User: The target is a bacterial MmcQ/YjbR family DNA-binding protein.

Target sequence: MAKPPQHAHATTLKKLKAFGLSLPGTTPKAPWPGHDDVAVNNKTFVYLSLHDDGALHVSAKLPVTGKAVLEAYPTAKPTGYGLGKSGWVSLSFASDEPVVLDTVMRWMMESYRAQAPKKLLKALEDEQPWVKAGELPDGKRR

Starting minibinder: GPDIYNPDLPLYQRLVRKYVDEYRRTGDEAALLAKLRKDLKKNLPDLSDQVIDARADFVVQMIEAELAQ

A model of the two together, with the target as the first chain:
């Protein structure tokens, strides 16, 4: 049974925000109403919002995969406000469009690596070998 | 967010123009953030400190994107 449009991706958004906040050095940010953004060392690495039409909007800094994402996803665009110039990509997922959680989490991980201080990344890589391989933590996928 | 019309966009664009050349020269993000917070508080006095900080970070992202060219 389909969820109402405004809440269709609410569970997905909660999981994505929880994943972001599980990473070392992260804090929530909400510069605008409806945003559930996450920052590392006070620098935002993912903009997350659920719009009134039920669409889930995700913006992440993708210096590695951004070009491929822009080519593969019809709704993918360089992020507005000029942010696309530095590799930020924005996507929307309509209320009736499935979201592959692991895919978005991999984008969030790429963005986290782009924005996090190098010392923090090194500590994470030393403790969690899957980070260096570009993988997701096993426990975070659940 | 970044993909929604924001009525404060002209303010952000003005702040980008104001600080981009200095930041290109110095690379001093902490100094830039301090100046942005002060200007944002002056122009948006009804917003909480937490929201002002988040918007300052957003303007830093705009400045960094401008310099990425």
């Amino acid at each position: 049974m389909a969820k109402p449009p405004q809440h269709a991706h609410a569970t997905t958004l909660k999981k994505l925000k929880a994943f972001g906040l599980s990473l070392p050095g992260t804090t929530p940010k909400a510069p605008w109403p409806g945003h559930d953004d996450v920052a590392v060392n006070n620098k935002t690495f993912v903009y997350l919002s659920l719009h009134d039409d039920g669409a889930l909007h995700v913006s992440a800094k993708l210096p590695v995969t951004g070009k491929a994402v822009l080519e593969a996803y019809p709704t993918a665009k360089p992020t507005g406000y000029g942010l696309g110039k530095s590799g930020w990509v924005s996507l929307s997922f309509a209320s009736d469009e499935p979201v592959v959680l692991d895919t978005v989490m991999r984008w969030m991980m790429e963005s986290y690596r782009a924005q996090a201080p190098k010392k923090l990344l090194k500590a994470l890589e030393d403790e969690q070998p899957w980070v260096k391989a570009g993988e997701l933590p096993d426990g975070k996928r659940r | 967010g970044p993909d929604i019309y924001n009525p404060d966009l002209p303010l952000y664009q003005r702040l980008v123009r104001k600080y981009v050349d200095e930041y290109r020269r110095t690379g001093d993000e902490a100094a830039l953030l301090a100046k942005l917070r002060k200007d944002l508080k002056k122009n948006l006095p009804d917003l909480s400190d937490q929201v002002i900080d988040a918007r300052a970070d957003f303007v830093v992202q705009m400045i960094e994107a401008e310099l990425a060219q």

All structures and binding outcomes here come from computational models of the complex, not from experiments.

What do N6V and A65L do together in the binder?

Model: The pair is predicted to impair binding. Val6 still rests against the target's Trp32 and Tyr81 but lacks Asn6's backbone hydrogen bond to Tyr81. Leu65, like the alanine before it, contacts target Leu83. Neither substitution can be blamed alone, and the starting design remains the current lead.

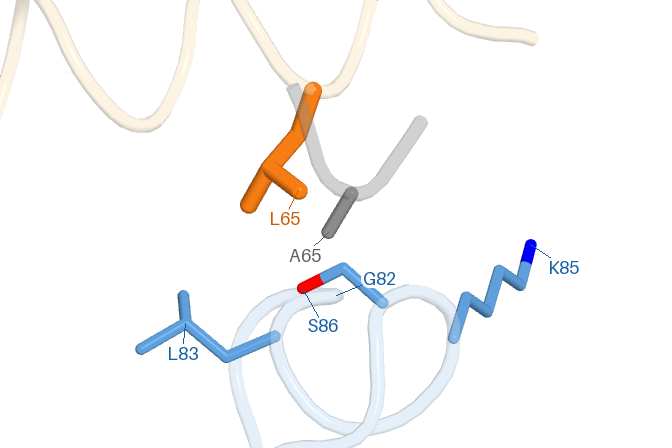
A65L near target Leu83 and Lys85, with the old side chain gray, the new one orange and target residues blue. Dashes in these pictures mark polar contacts in a single prediction; some don't hold up in repeat predictions, and the text doesn't count them.

User: What about G1P?

Model: Predicted binding is essentially unchanged, so Gly1 stays. Proline trades glycine's backbone hydrogen bond to target Tyr81 for packing against target Tyr47 and Thr79. Binder Pro2 loses its own Tyr47 contact, so gains and losses may cancel.

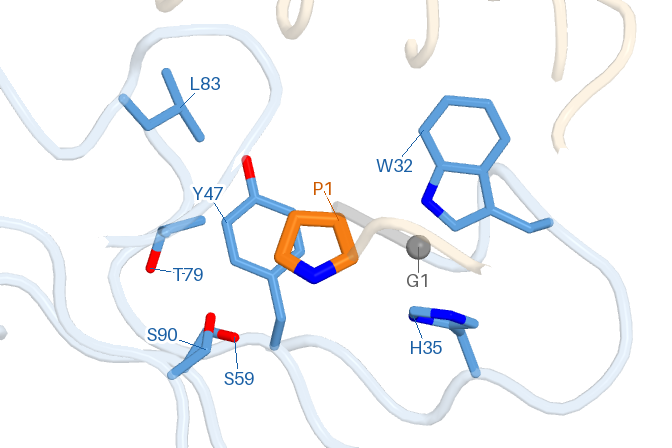
G1P with target Tyr47 and Thr79.

User: And A54I, in the third helix?

Model: This is predicted to impair binding. Alanine touches target Pro31, and isoleucine reaches Trp32 as well. However, binder Arg55 loses both its hydrogen bond to the Pro31 backbone and its Trp32 contact, suggesting that the branched side chain crowds out its neighbor.

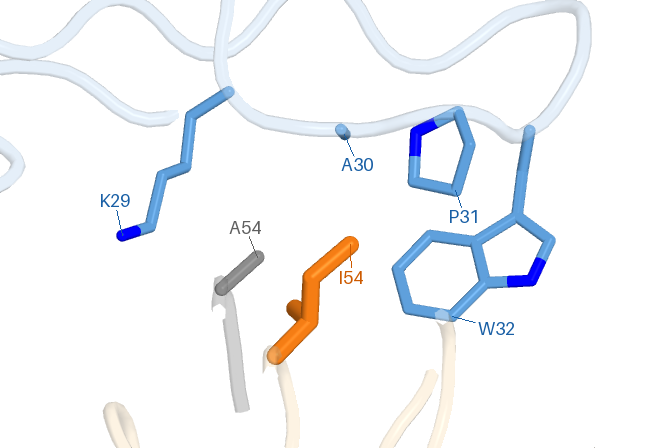
A54I beside target Pro31 and Trp32.

User: How does the mutant with E29D and F58W fare?

Model: Binding is predicted to suffer. Binder position 29 has no persistent target contact with either residue. Phe58 nestles among the target's Trp32, Tyr47, Tyr81 and Leu83, whereas tryptophan misses Trp32, and the binder's opening loop loses hydrogen bonds to Tyr81. The larger ring may fit poorly, though E29D could contribute.

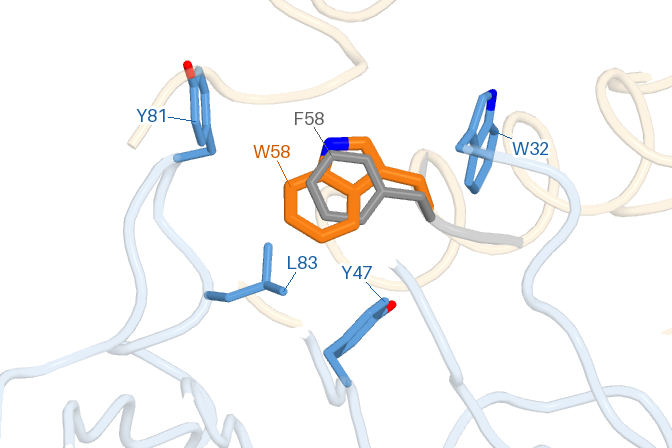
F58W among target Trp32, Tyr47, Tyr81 and Leu83.

User: What does A54R do?

Model: It is predicted to impair binding severely. The mutant cannot be placed reliably on the target, so its contacts are unknown. A long, charged side chain probably does not suit the space alanine occupies against target Pro31.

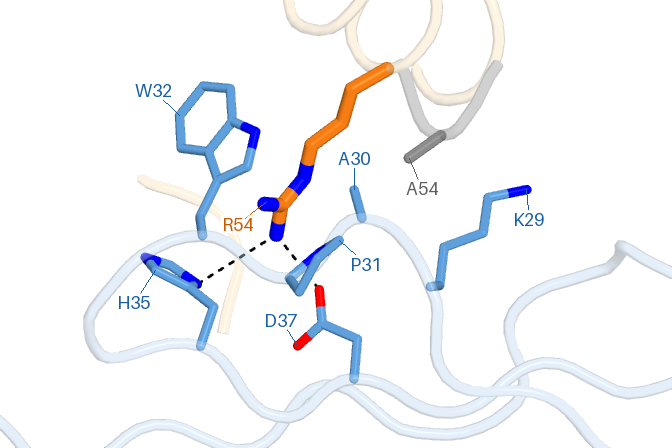
A54R near target Lys29, Pro31 and Trp32.

User: And Q61V with E66D?

Model: A large loss of binding is predicted, with no dependable model of the complex. Binder Gln61 hydrogen-bonds to the target's Thr44 backbone and Gln115, while Glu66 pairs with target Lys85. Valine's side chain cannot hydrogen-bond and aspartate has less reach, so either could be responsible.

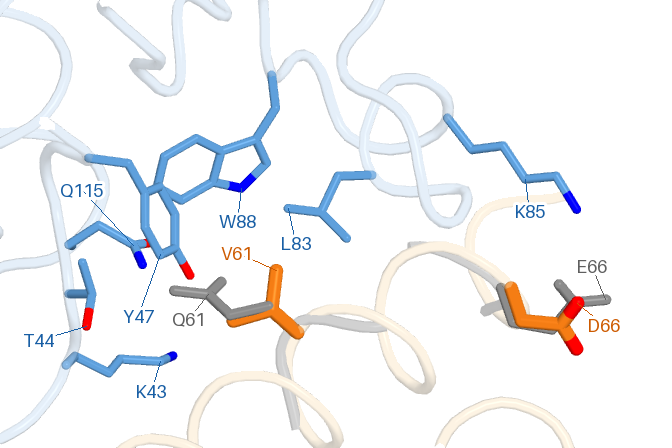
Q61V and E66D with target Thr44, Lys85 and Gln115.

User: What happens with Y12S and A65Q?

Model: Together they are predicted to impair binding greatly, and the binder's placement becomes uncertain. Serine removes the ring that lies against target Trp32, while glutamine puts a longer, polar group where alanine meets target Leu83. This mutant cannot separate those effects.

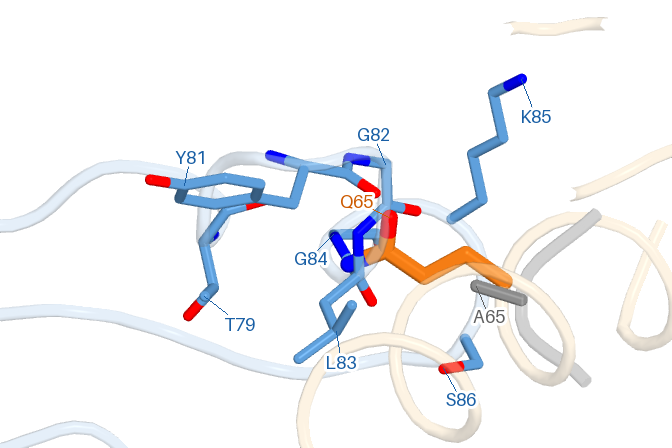
A65Q, overlaid on the earlier design's pose, near target Leu83 and Ser86.

User: And A65Y alone?

Model: Predicted binding falls sharply, and no trustworthy arrangement emerges. Binder Ala65 sits against target Leu83, apparently too closely to leave room for an aromatic ring.

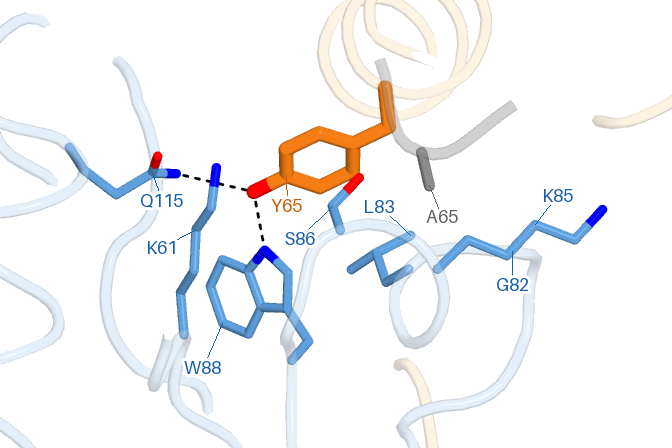
A65Y with target Leu83, Ser86 and Trp88.

User: What about reversing a charge with D53K?

Model: It makes little predicted difference, and the starting design is still the current lead. Asp53 has no stable partner to lose here, and lysine only grazes target Asn42.

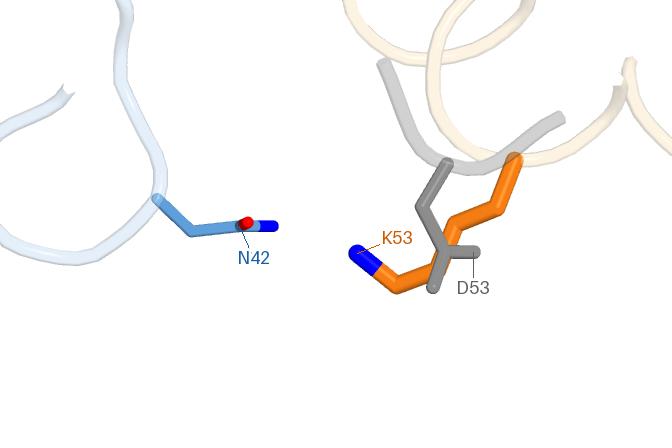
D53K beside target Asn42.

User: How about Y5P with R55Q?

Model: This mutant is predicted to improve binding and becomes the current lead, carrying both substitutions forward. Position 5 only brushes target Tyr81 either way. Gln55 keeps arginine's hydrogen bond to the target's Pro31 backbone but gives up the Trp32 packing. These contacts do not explain the gain.

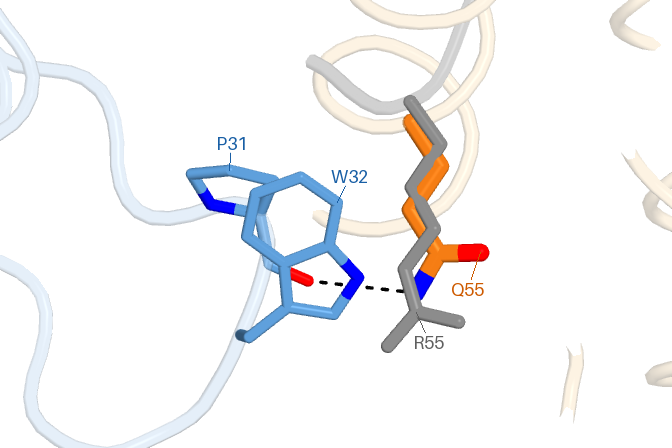
R55Q next to target Pro31 and Trp32.

User: What does Q61N do on that background?

Model: It is predicted to improve binding and joins the current lead. Asparagine keeps glutamine's hydrogen bond to target Gln115 and its contact with Trp88. It exchanges the bond to the target's Thr44 backbone for one to Tyr47 and also touches Leu83. Binder Asp57 now settles against target Lys29 and Thr44, so the shorter amide may let the helix sit closer.

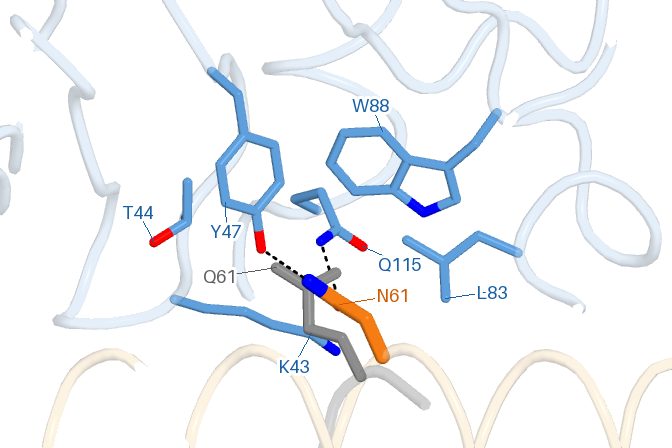
Q61N among target Thr44, Tyr47, Trp88 and Gln115.

User: And A65Q by itself?

Model: That alone is predicted to impair binding severely, leaving no credible bound structure. As with tyrosine, the likely cause is too much bulk where alanine's methyl group meets target Leu83.

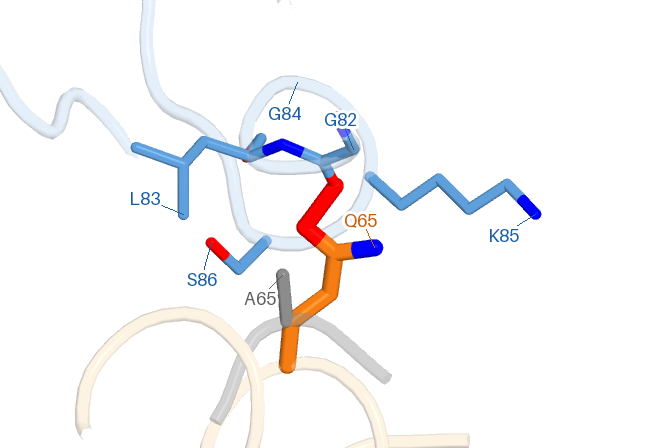
A65Q near target Gly82, Leu83 and Ser86.

User: What about F58G?

Model: The predictions show a steep drop in binding. In the current lead, Phe58 lies against target Tyr47, Tyr81 and Leu83, while glycine makes no lasting contact. Removing the ring probably leaves this hydrophobic patch unfilled and may also loosen the helix.

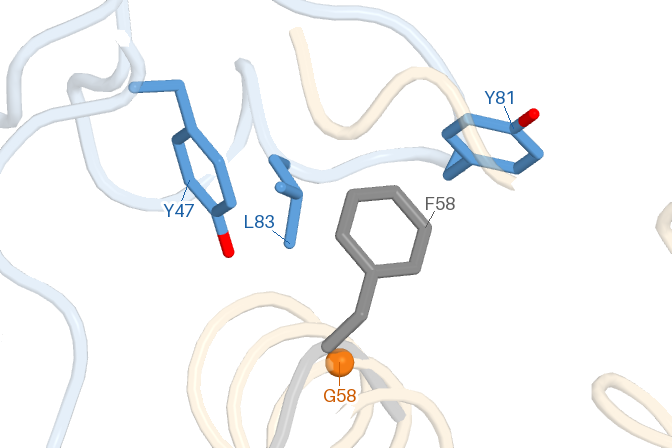
F58G with target Tyr47, Tyr81 and Leu83.

User: What does D53K do in the current lead?

Model: Here it is predicted to impair binding greatly. Asp53 now forms a salt bridge with target Lys29, whereas lysine merely skims Asn42 and may be repelled by Lys29. The same substitution was probably tolerated earlier because there was no bridge to break.

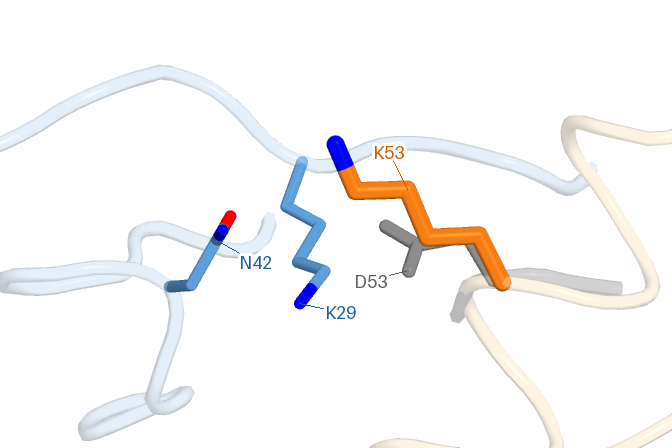
D53K with target Lys29 and Asn42.

User: And G1T?

Model: Binding is expected to stay about level, and the substitution is not kept. Gly1 makes only glancing contact with target Ser59, Thr79, Gly80 and Ser90, so little seems lost when threonine finds no regular partner.

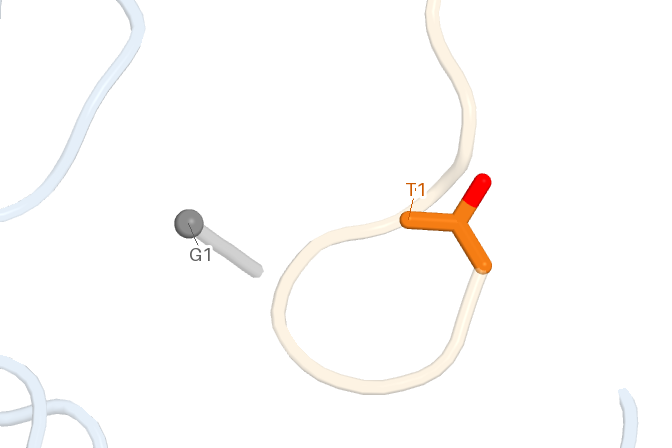
G1T, with the old binder overlaid on the new pose and no target residue near enough to draw.

User: How do Q50D and M62R fare together?

Model: They are predicted to impair binding badly. Asp50 retains little of glutamine's contact with target Pro31. Arg62 keeps methionine's contact with target Leu83 and adds a hydrogen bond to the Tyr81 backbone, but binder Asn61 loses touch with target Trp88. A charge in this hydrophobic area may cost more than the bond returns, though neither substitution is tested alone.

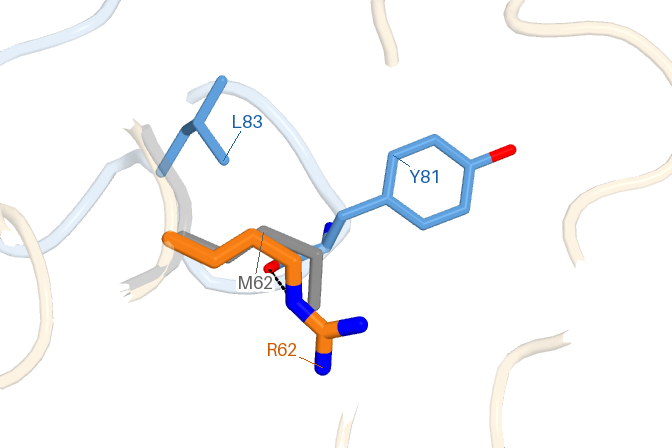
M62R beside target Tyr81 and Leu83.

User: What about A54W with A65W?

Model: Predicted binding is far weaker, with no reliable placement for the binder. Ala54 lies against target Pro31 and Trp32, and Ala65 against target Leu83. Both sites probably lack room for tryptophan, consistent with the earlier single substitutions.

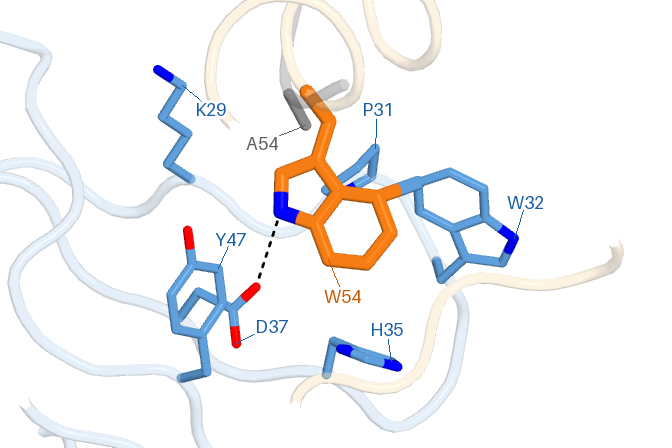
A54W near target Lys29, Pro31 and Trp32.

User: And P5Y with Q50D?

Model: No appreciable change is predicted, so the current lead stands. Either residue at position 5 contacts target Trp32, while Asp50 again has little contact with target Pro31. This suggests that M62R caused most of the earlier loss, unless Tyr5 compensates here.

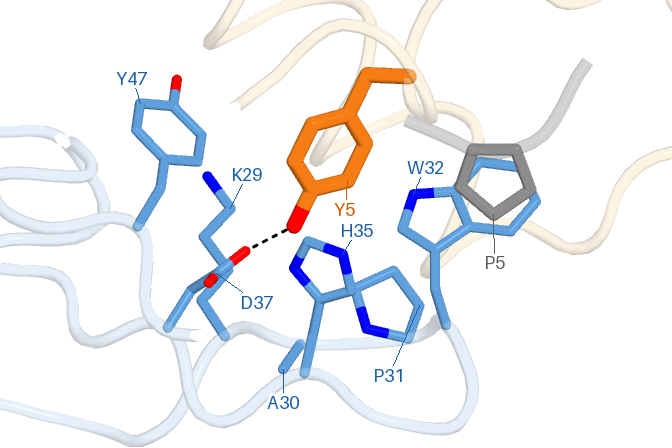
P5Y, with the old binder overlaid on the new pose, near target Pro31 and Trp32.

User: What does Q55R do?

Model: Restoring arginine is predicted to improve binding, and this mutant becomes the current lead. Gln55 by now only grazes target Trp32, whereas arginine lies along both Pro31 and Trp32 and hydrogen-bonds to the Pro31 backbone. Its long chain and flat, charged tip plausibly suit these rings. Binder Tyr12 also gains contact with target Trp32, and binder Ile4 a backbone hydrogen bond to target Tyr81.

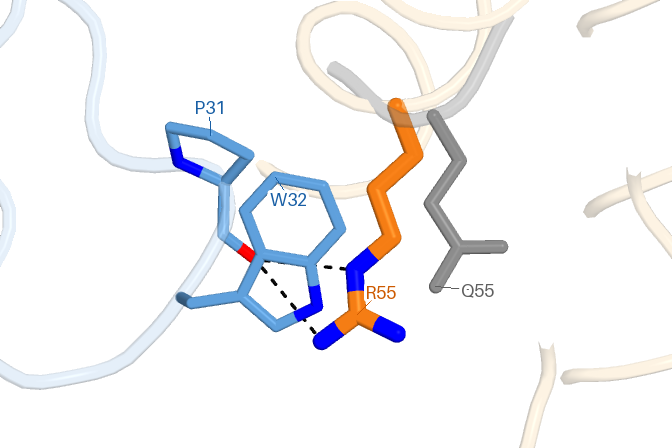
Q55R beside target Pro31 and Trp32.

User: Which design is best overall?

Model: It is this last mutant: GPDIPNPDLPLYQRLVRKYVDEYRRTGDEAALLAKLRKDLKKNLPDLSDQVIDARADFVVNMIEAELAQ

It differs from the start only by Y5P and Q61N, yet is predicted to bind far better, with a confidently modelled interface. Only Q61N shows its benefit as a single substitution, and Pro5's contribution remains uncertain.

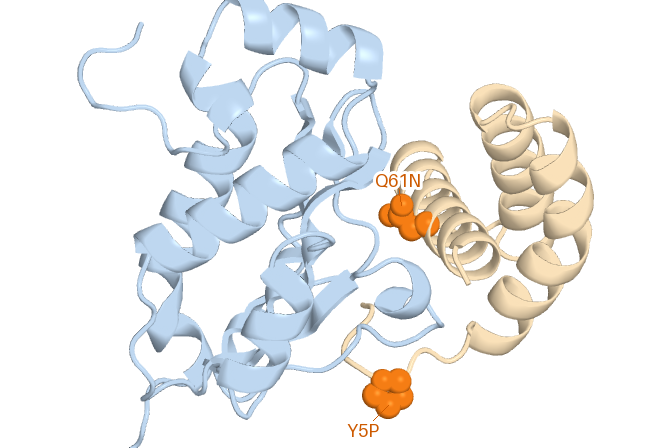
The final complex, with the target pale blue, the binder pale orange and side chains that differ from the start as orange spheres.

User: So what does this target want from a binder?

Model: The predictions favor a closely seated helix with a hydrophobic center. Binder Phe58 meets target Trp32, Tyr47 and Tyr81, while Met62 covers target Tyr81 and Leu83. Beside them, a short amide at position 61 hydrogen-bonds to target Tyr47 and Gln115. Positions 54 and 65 do best as alanine, facing target Pro31 and Leu83 respectively.

Around that center, the models favor acidic side chains opposite the target's lysines: binder Asp53 and Asp57 with Lys29, Glu29 and Glu64 with Lys43, and Glu66 with Lys85. Binder Arg55 and Tyr12 engage target Trp32, and the binder's opening loop lies against target Tyr81, although position 1 tolerates change.

The predictions argue against bulk at 54 or 65, removing the ring at 58, and a positive charge at 53 once its salt bridge has formed. Paired substitutions suggest, less firmly, avoiding tryptophan at 58, valine at 61 and arginine at 62.